# A nanobody against a YceI family protein, swap by swap

The target is a YceI family protein from Phaeodactylibacter sp.: MNTKNLFLATICILLTNLSAISQEGFTVKDFKMTVSGTSTLHDWESEATEVVATGNLELAGVQLTGIDKLKVTVPAKRIVSSKGRIMDNKTYDALKADKYPNITFVLNKASVKESKVQATGQLTIAGKSQTVSLSATSKVNSAGNITFSGSKAIKMTDYGMEPPTALMGTIKTGDDVTIKYELTLKPNGNISGTH

The starting binder is a 124-residue nanobody: QVQLVESGGGLVQAGGSLRLSCAASGRPSVIITSGWFRQAPGKEREFVAAIDWIDGSKYYADSVKGRFTISRDNAKNTVYLQMNSLKPEDTAVYYCAAESISEDKQGDKSKNYWGQGTQVTVSS

Folding the sequences together gives this model.
């Protein structure tokens, strides 16, 4: 046996082991995120028009097995309402968007069981952070993309916000806010990028 | 600056009707919310009705629901209060209020304005 051939075989085995990788990154393929609540006049709904997410997905084949280092960022001034500029401006004032331009979620820990995702992390709104628990469902699409769906109820006052008012303070926004989200991620790893 | 001028107040017998008007004038502005408030002698000013000028949503105090109707005319920058089935306890000075945004790009924030008030007296 030639020693040169033995070294080449050893190097190939070591390189194969060093190059074994899981899914590490992803791209955001699609998203829908709505924020809804109540007021003296009517229920309201706003929608995020931009969502940025980074982090790592852990996959066994096409199955999601874990998530780590997830950070989701929503620019405060990219949250828009069906009621137009006036509602948007009141939203931005409540979010203190000039001083704190981004809303962020930073994952602490996630567990994945049977398409259920249980996560804890830091939600920062208007410069104040709270530890939150999120429950989501995950679904792997035929293209290998992963869609996360869930909702979270929060109180604006827990984040040091004052619910917006109008007309001398007579028209009031309810403190309770529901965030509904759907986020579709495309893993970047060794899965074929033809899709 | 926006100026609000109320009109249509007066003396009316119980069970009667009055229609209040509130015309906005002044610098170019966009009214976003209007409302009516009232103050009886010795009492605090209280809310009566409000209208969102963008979607037309209306809100009324419980004491006037079914008897009073708020409306607006966008072309005239005018809000109305139709008061039917008037009661002596409706006797008050009625104030128009508006929240508006200046069209001259003075910033994004709205401002609140009051009218001077109009007397409504309902005799029994």
């Amino acid at each position: 046996m030639n020693t040169k051939n033995l070294f080449l075989a050893t190097i190939c085995i070591l390189l194969t082991n060093l190059s074994a990788i899981s899914q590490e990154g992803f791209t955001v393929k699609d998203f829908k995120m709505t924020v809804s609540g109540t007021s003296t006049l009517h229920d309201w709904e706003s929608e995020a028009t931009e969502v940025v997410a980074t982090g790592n997905l852990e996959l066994a084949g096409v199955q999601l097995t874990g998530i780590d280092k997830l950070k989701v960022t929503v620019p405060a001034k990219r949250i828009v309402s069906s009621k137009g500029r006036i509602m948007d401006n009141k939203t931005y004032d409540a979010l203190k968007a000039d001083k704190y331009p981004n809303i962020t979620f930073v994952l602490n820990k996630a567990s994945v069981k049977e398409s259920k995702v249980q996560a804890t992390g830091q939600l920062t709104i208007a410069g104040k952070s709270q530890t939150v628990s999120l429950s989501a469902t995950s679904k792997v699409n035929s293209a290998g993309n992963i869609t996360f769906s869930g909702s979270k109820a929060i109180k604006m006052t827990d984040y040091g916000m004052e619910p917006p008012t109008a007309l001398m303070g007579t028209i009031k926004t309810g403190d309770d806010v529901t965030i509904k989200y759907e986020l579709t991620l495309k893993p970047n790893g060794n899965i074929s990028g033809t899709h | 600056q926006v100026q609000l001028v109320e009109s249509g107040g007066g003396l009316v017998q119980a069970g009667g009707s009055l229609r209040l008007s509130c015309a906005a004038s002044g610098r170019p502005s966009v009214i976003i919310t209007s409302g009516w408030f009232r103050q009886a002698p010795g009492k605090e000013r209280e809310f009566v009705a409000a209208i969102d000028w963008i979607d037309g949503s209306k809100y009324y105090a419980d004491s006037v629901k079914g008897r009073f109707t708020i409306s607006r005319d966008n072309a005239k920058n005018t809000v109305y209060l139709q008061m039917n089935s008037l009661k002596p306890e409706d006797t008050a000075v009625y104030y128009c209020a508006a929240e508006s945004i200046s069209e001259d790009k003075q910033g994004d924030k709205s401002k609140n304005y009051w009218g001077q008030g109009t007397q409504v007296t309902v005799s029994s």

The site combines a helical stretch of the target, where Ile86 lies among Lys83, Arg85 and Lys90, with loops around Leu41 and from Ala166 to Ile171. At the start, the nanobody meets Leu167, Met168 and Thr170 largely through its framework and CDR3, while CDR2 reaches Thr40, Leu41 and Lys83. Numbering is sequential along each chain rather than by an antibody scheme.

All structures and outcomes here are computed, not measured. Each mutant is compared with the parent sequence, meaning the best design up to that point.

## 1. S57N and I101R

Our model suggests that S57N with I101R hinders recognition of the target. In the parent, Ser57 in CDR2 rests on target Leu41, and Ile101 in CDR3 on target Ile86. The mutant cannot be placed reliably. An arginine near this positively charged helix may be unwelcome, but the swaps cannot be judged separately, and neither is kept.

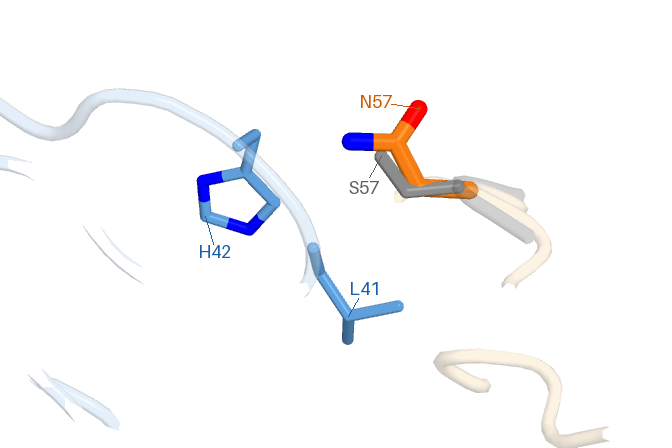
S57N overlaid on the parent's pose near Leu41 and His42, with the old side chain gray, the new one orange and target residues blue. Only one of the repeated predictions is pictured each time, with dashes for its possible hydrogen bonds; the discussion ignores those that don't recur across predictions.

## 2. G35R

G35R is likely a major setback. Gly35 in CDR1 only grazes target Leu167, and with arginine there no dependable complex emerges. A long, charged side chain probably finds no room beside the leucine, so glycine stays.

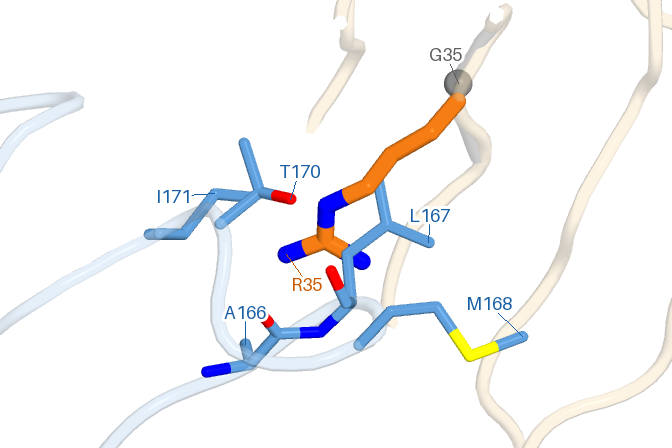
G35R overlaid on the parent's pose, with target Leu167, Met168 and Thr170.

## 3. Y59N

Predicted binding with Y59N holds about level. Tyr59 in CDR2 lies against target Thr40. Asparagine keeps that contact, hydrogen-bonds to the Thr40 backbone and reaches Leu41, but the binder's Phe47 loses target Thr170. Gains and losses seem to cancel, and tyrosine stays.

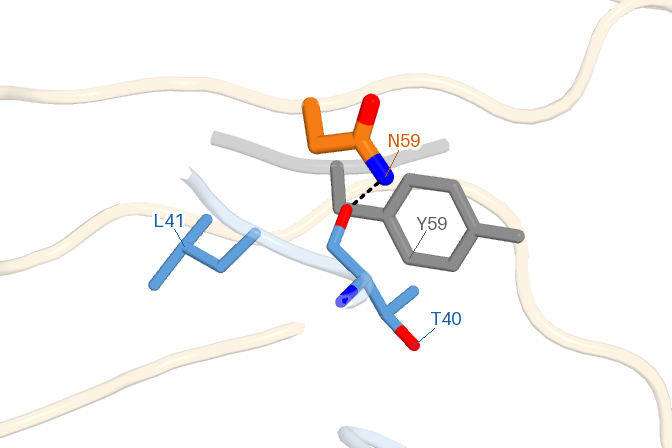
Y59N beside target Thr40 and Leu41.

## 4. T33I

Our model suggests that T33I enhances recognition of the target. Both threonine and isoleucine at this CDR1 position sit against target Leu167. Isoleucine keeps the branched shape but trades the hydroxyl for more hydrocarbon, which probably suits the leucine better. This mutant becomes the parent sequence.

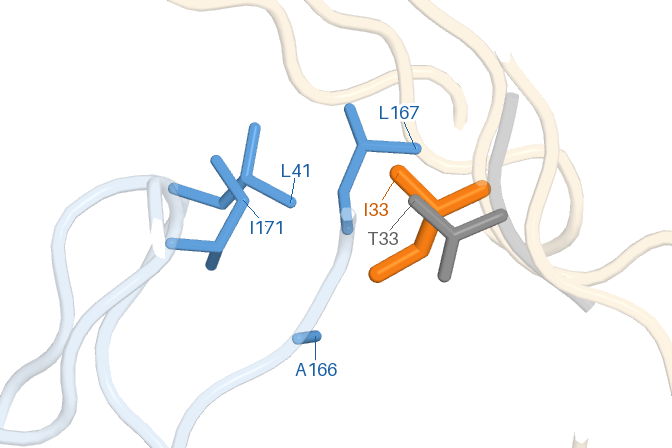
T33I among target Leu41, Ala166, Leu167 and Ile171.

## 5. N112Y

N112Y is likely a setback. Asn112 in CDR3 leans on target Met168 and hydrogen-bonds to its backbone. Tyrosine covers both Leu167 and Met168 but gives up the bond, which appears to be worth more than the added packing. The swap is dropped.

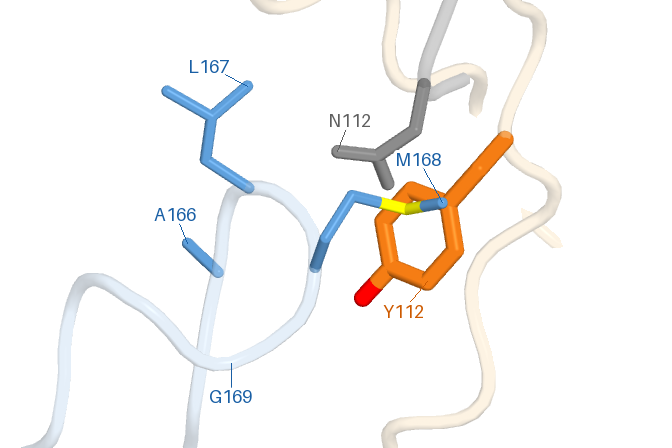
N112Y beside target Leu167 and Met168.

## 6. D108N

Predicted binding with D108N worsens. Asp108 in CDR3 paired with target Arg85 in the starting design, but in the current parent it merely brushes Asn89. Asparagine brushes Asn89 and Asp93. These faint contacts do not explain the decline, though losing a negative charge near a basic helix might. Aspartate stays.

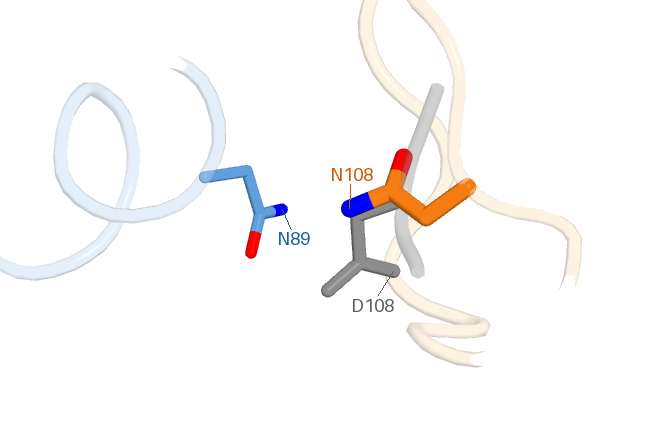
D108N near target Asn89, with the parent overlaid on the mutant's pose.

## 7. S57R

Our model suggests that S57R hinders recognition. Ser57 in CDR2 now fits against target Leu41 and His42, whereas arginine retains only His42. The small serine probably nestles closer to this loop than a long, charged side chain can, and it is retained.

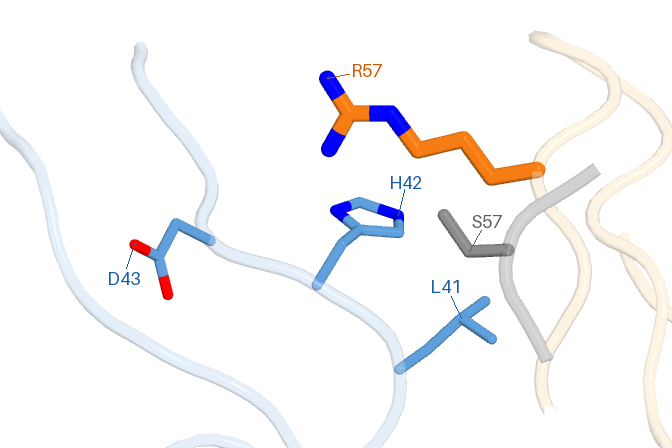
S57R beside target Leu41, His42 and Asp43.

## 8. N112G

N112G is likely a step backward. Glycine loses the hydrogen bond to the backbone of target Met168 and scarcely reaches that residue. The pose also shifts: the binder's Phe47 picks up target Leu41, and its Tyr59 moves from target Thr40 to His42. Larger and smaller replacements both lose the bond, suggesting that Asn112 helps fix the nanobody in place. It stays.

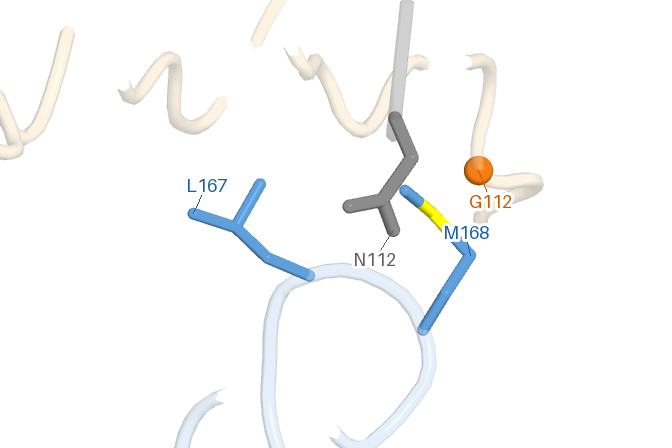
N112G near target Leu167 and Met168.

## 9. S34W

Predicted binding with S34W worsens sharply. Ser34 in CDR1 makes only glancing contact with target Leu167, and the tryptophan mutant has no trustworthy placement. The bulky ring may disturb the nanobody's own packing, though no contacts are available to show this. Serine stays.

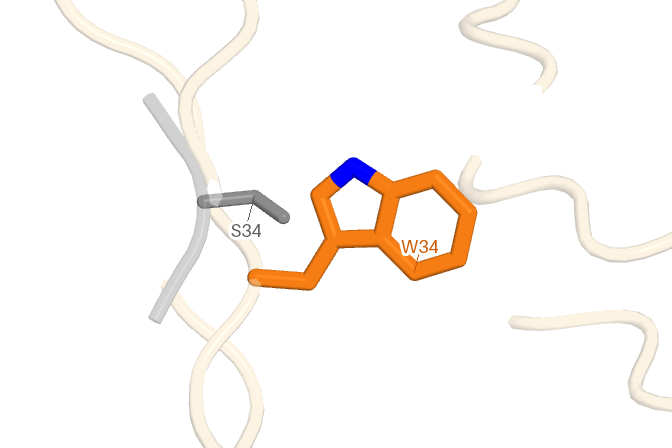
S34W, with no target residue close enough to be drawn.

## 10. D108E and N112Y

Our model suggests that D108E with N112Y hinders recognition. In CDR3, Glu108 just skims target Asn89, as aspartate did. Tyr112 again trades the backbone hydrogen bond to target Met168 for packing against Leu167 and Met168. N112Y was unfavorable alone, and the longer acid evidently does not rescue it. Both are dropped.

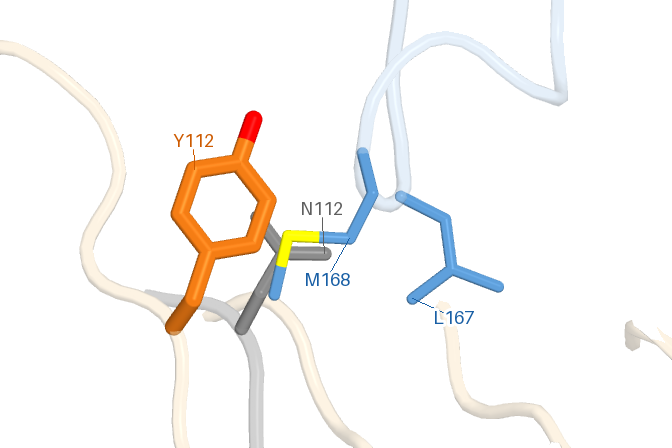
N112Y in the double mutant, beside target Leu167 and Met168.

## 11. I54L and A97W

I54L with A97W is likely a severe setback. Ile54 in CDR2 lightly touches target Lys83, while Ala97 at the base of CDR3 lies just within reach of Leu167 and Met168. No convincing complex is found. Crowding by tryptophan is a reasonable suspicion, but this mutant alone cannot assign the blame. Neither swap is kept.

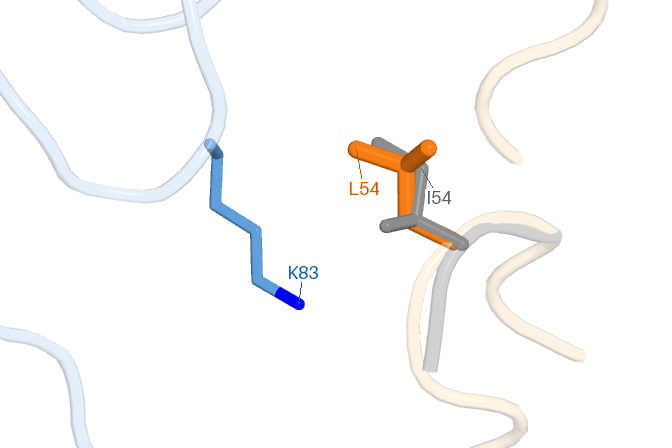
I54L overlaid on the parent's pose, near target Lys83.

## 12. G35K

Predicted binding with G35K falls steeply. Like arginine, lysine replaces the marginal contact between CDR1's Gly35 and target Leu167 with a long, positive side chain, and again the pose is unreliable. Bulk, buried charge or both could be responsible. Glycine stays.

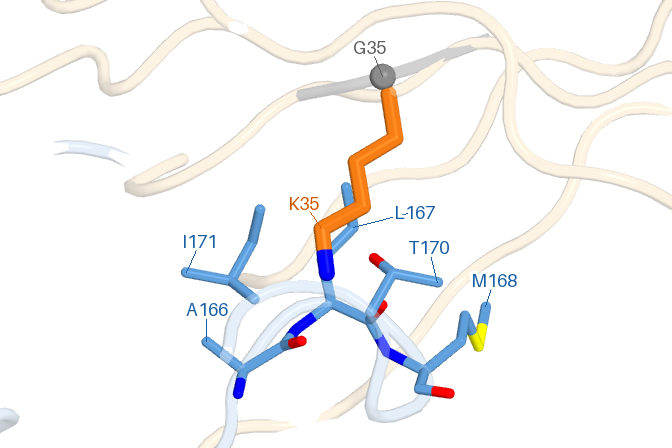
G35K overlaid on the parent's pose, with target Leu167, Met168 and Thr170.

## 13. E99D

Our model suggests that E99D hinders recognition. Glu99 in CDR3 forms a salt bridge with target Lys90, rests on Ala166 and hydrogen-bonds to the Leu167 backbone. Aspartate keeps the loop contacts but loses Lys90, and the binder's Asn112 loses its bond to target Met168. Being a methylene shorter, aspartate apparently cannot span both helix and loop. Glutamate stays.

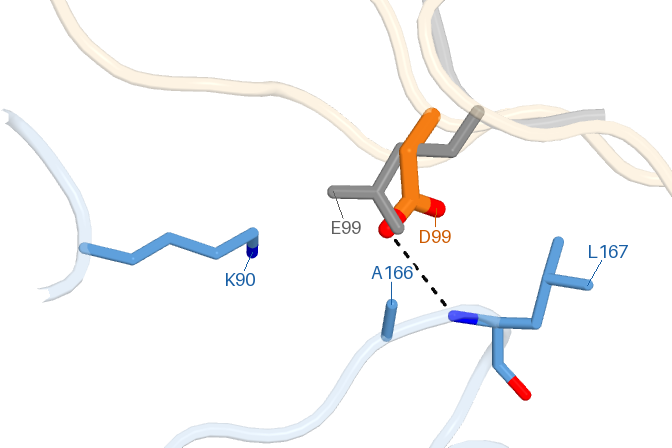
E99D among target Lys90, Ala166 and Leu167.

## 14. I54L

I54L alone is likely a wash. Leucine at this CDR2 position sits more fully against target Lys83 than isoleucine does, without a clear benefit, so the parent sequence is unchanged. This tolerance points to A97W as the main problem in mutant 11.

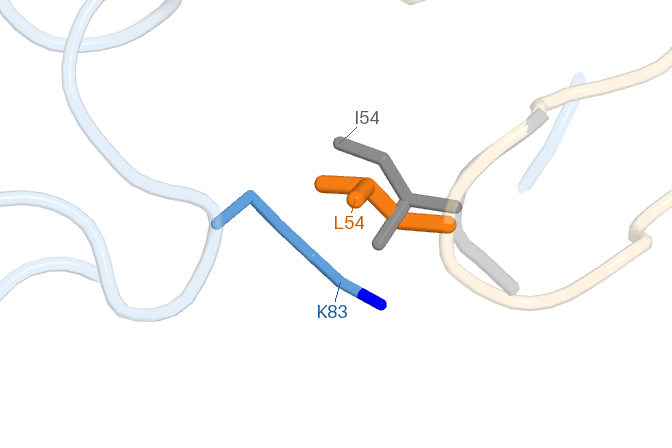
I54L beside target Lys83.

## 15. I32F

Predicted binding with I32F improves. Ile32 in CDR1 contacts target Ile86, and phenylalanine extends that contact to Lys90. Elsewhere, the binder's Ile33 gains target Ile171, Ile54 settles against Lys83, and the Asp108 backbone hydrogen-bonds to Asn89. The broad ring plausibly suits both the isoleucine and the lysine's hydrocarbon stem, seating the nanobody more snugly. This mutant becomes the parent sequence.

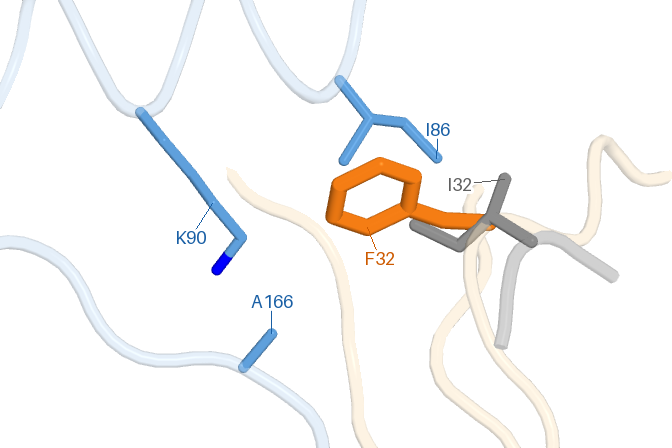
I32F among target Ile86, Lys90 and Ala166.

## 16. K58A and I101E

Our model suggests that K58A with I101E enhances recognition. In CDR2, both lysine and alanine at position 58 only graze target Leu41. In CDR3, Ile101 lay against target Arg85 and Ile86, and glutamate keeps Ile86 while forming a salt bridge with Arg85. The binder's Phe32 also gains target Met87, and its Asp52 gains Leu41.

The new charge pair is an appealing explanation, but removing the lysine may also help near a basic site, and neither swap is tested alone. Both enter the parent sequence.

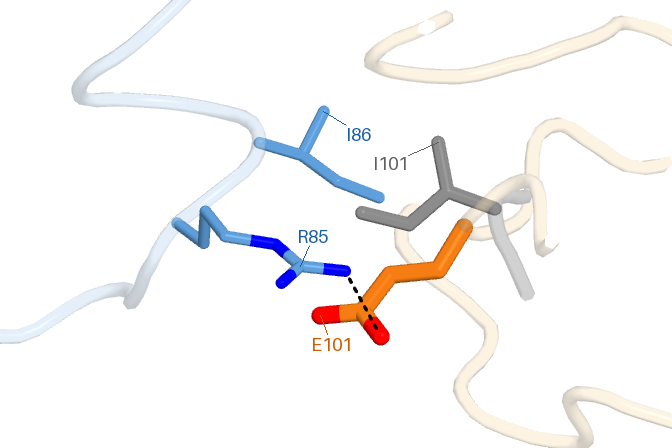
I101E beside target Arg85 and Ile86.

## 17. N112Y

N112Y is likely a setback in this parent too. Tyrosine again lies across target Leu167 and Met168 at the cost of the backbone hydrogen bond. The binder's Ile33 also loses target Ile171, and its Phe37 loses Thr170, suggesting that the ring unsettles the fit along this loop. Asparagine stays.

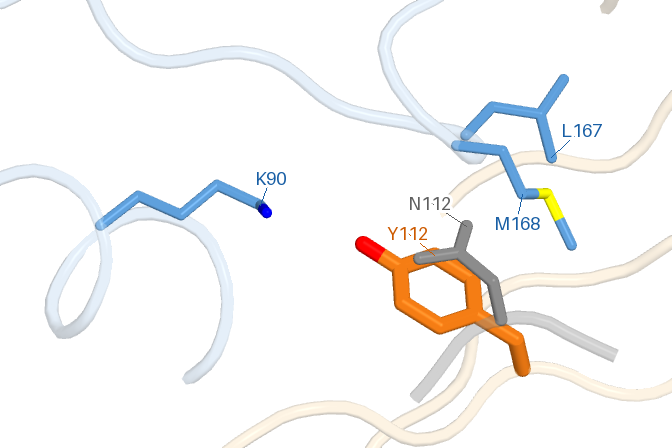
N112Y with target Lys90, Leu167 and Met168.

## What this target wants

The best design is mutant 16, carrying I32F, T33I, K58A and I101E: QVQLVESGGGLVQAGGSLRLSCAASGRPSVIFISGWFRQAPGKEREFVAAIDWIDGSAYYADSVKGRFTISRDNAKNTVYLQMNSLKPEDTAVYYCAAESESEDKQGDKSKNYWGQGTQVTVSS

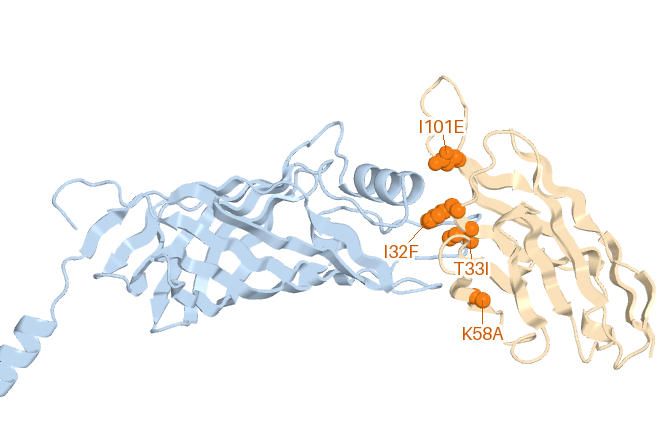
The final complex, with the target pale blue, the binder pale orange and side chains that differ from the start as orange spheres.

Its modelled interface is confident, and it is predicted to bind far better than the starting design.

The predictions favor a hydrophobic center. Binder position 32 suits an aromatic ring against target Ile86, Met87 and Lys90, and position 33 a branched hydrocarbon against Leu41, Leu167 and Ile171. Framework residues Phe37, Phe47 and Trp114, never varied here, cover the target loop from Leu167 to Thr170.

Around that center, they favor complementary charges. The binder's Glu99 reaches target Lys90, Glu101 meets Arg85, Asp52 and Asp55 meet Lys83, and Lys109 pairs with Asp93. Hydrogen bonds from binder Glu99 and Asn112 to the target backbone at Leu167 and Met168 appear especially worth preserving. Binder positions 54 and 59 are more forgiving, tolerating leucine and asparagine respectively.

The predictions argue against shortening Glu99, neutralizing Asp108, putting arginine at 57, or replacing Asn112 with tyrosine or glycine. Above all, they favor keeping binder positions 34, 35 and probably 97 small: a faint contact with target Leu167 need not mean there is space to fill.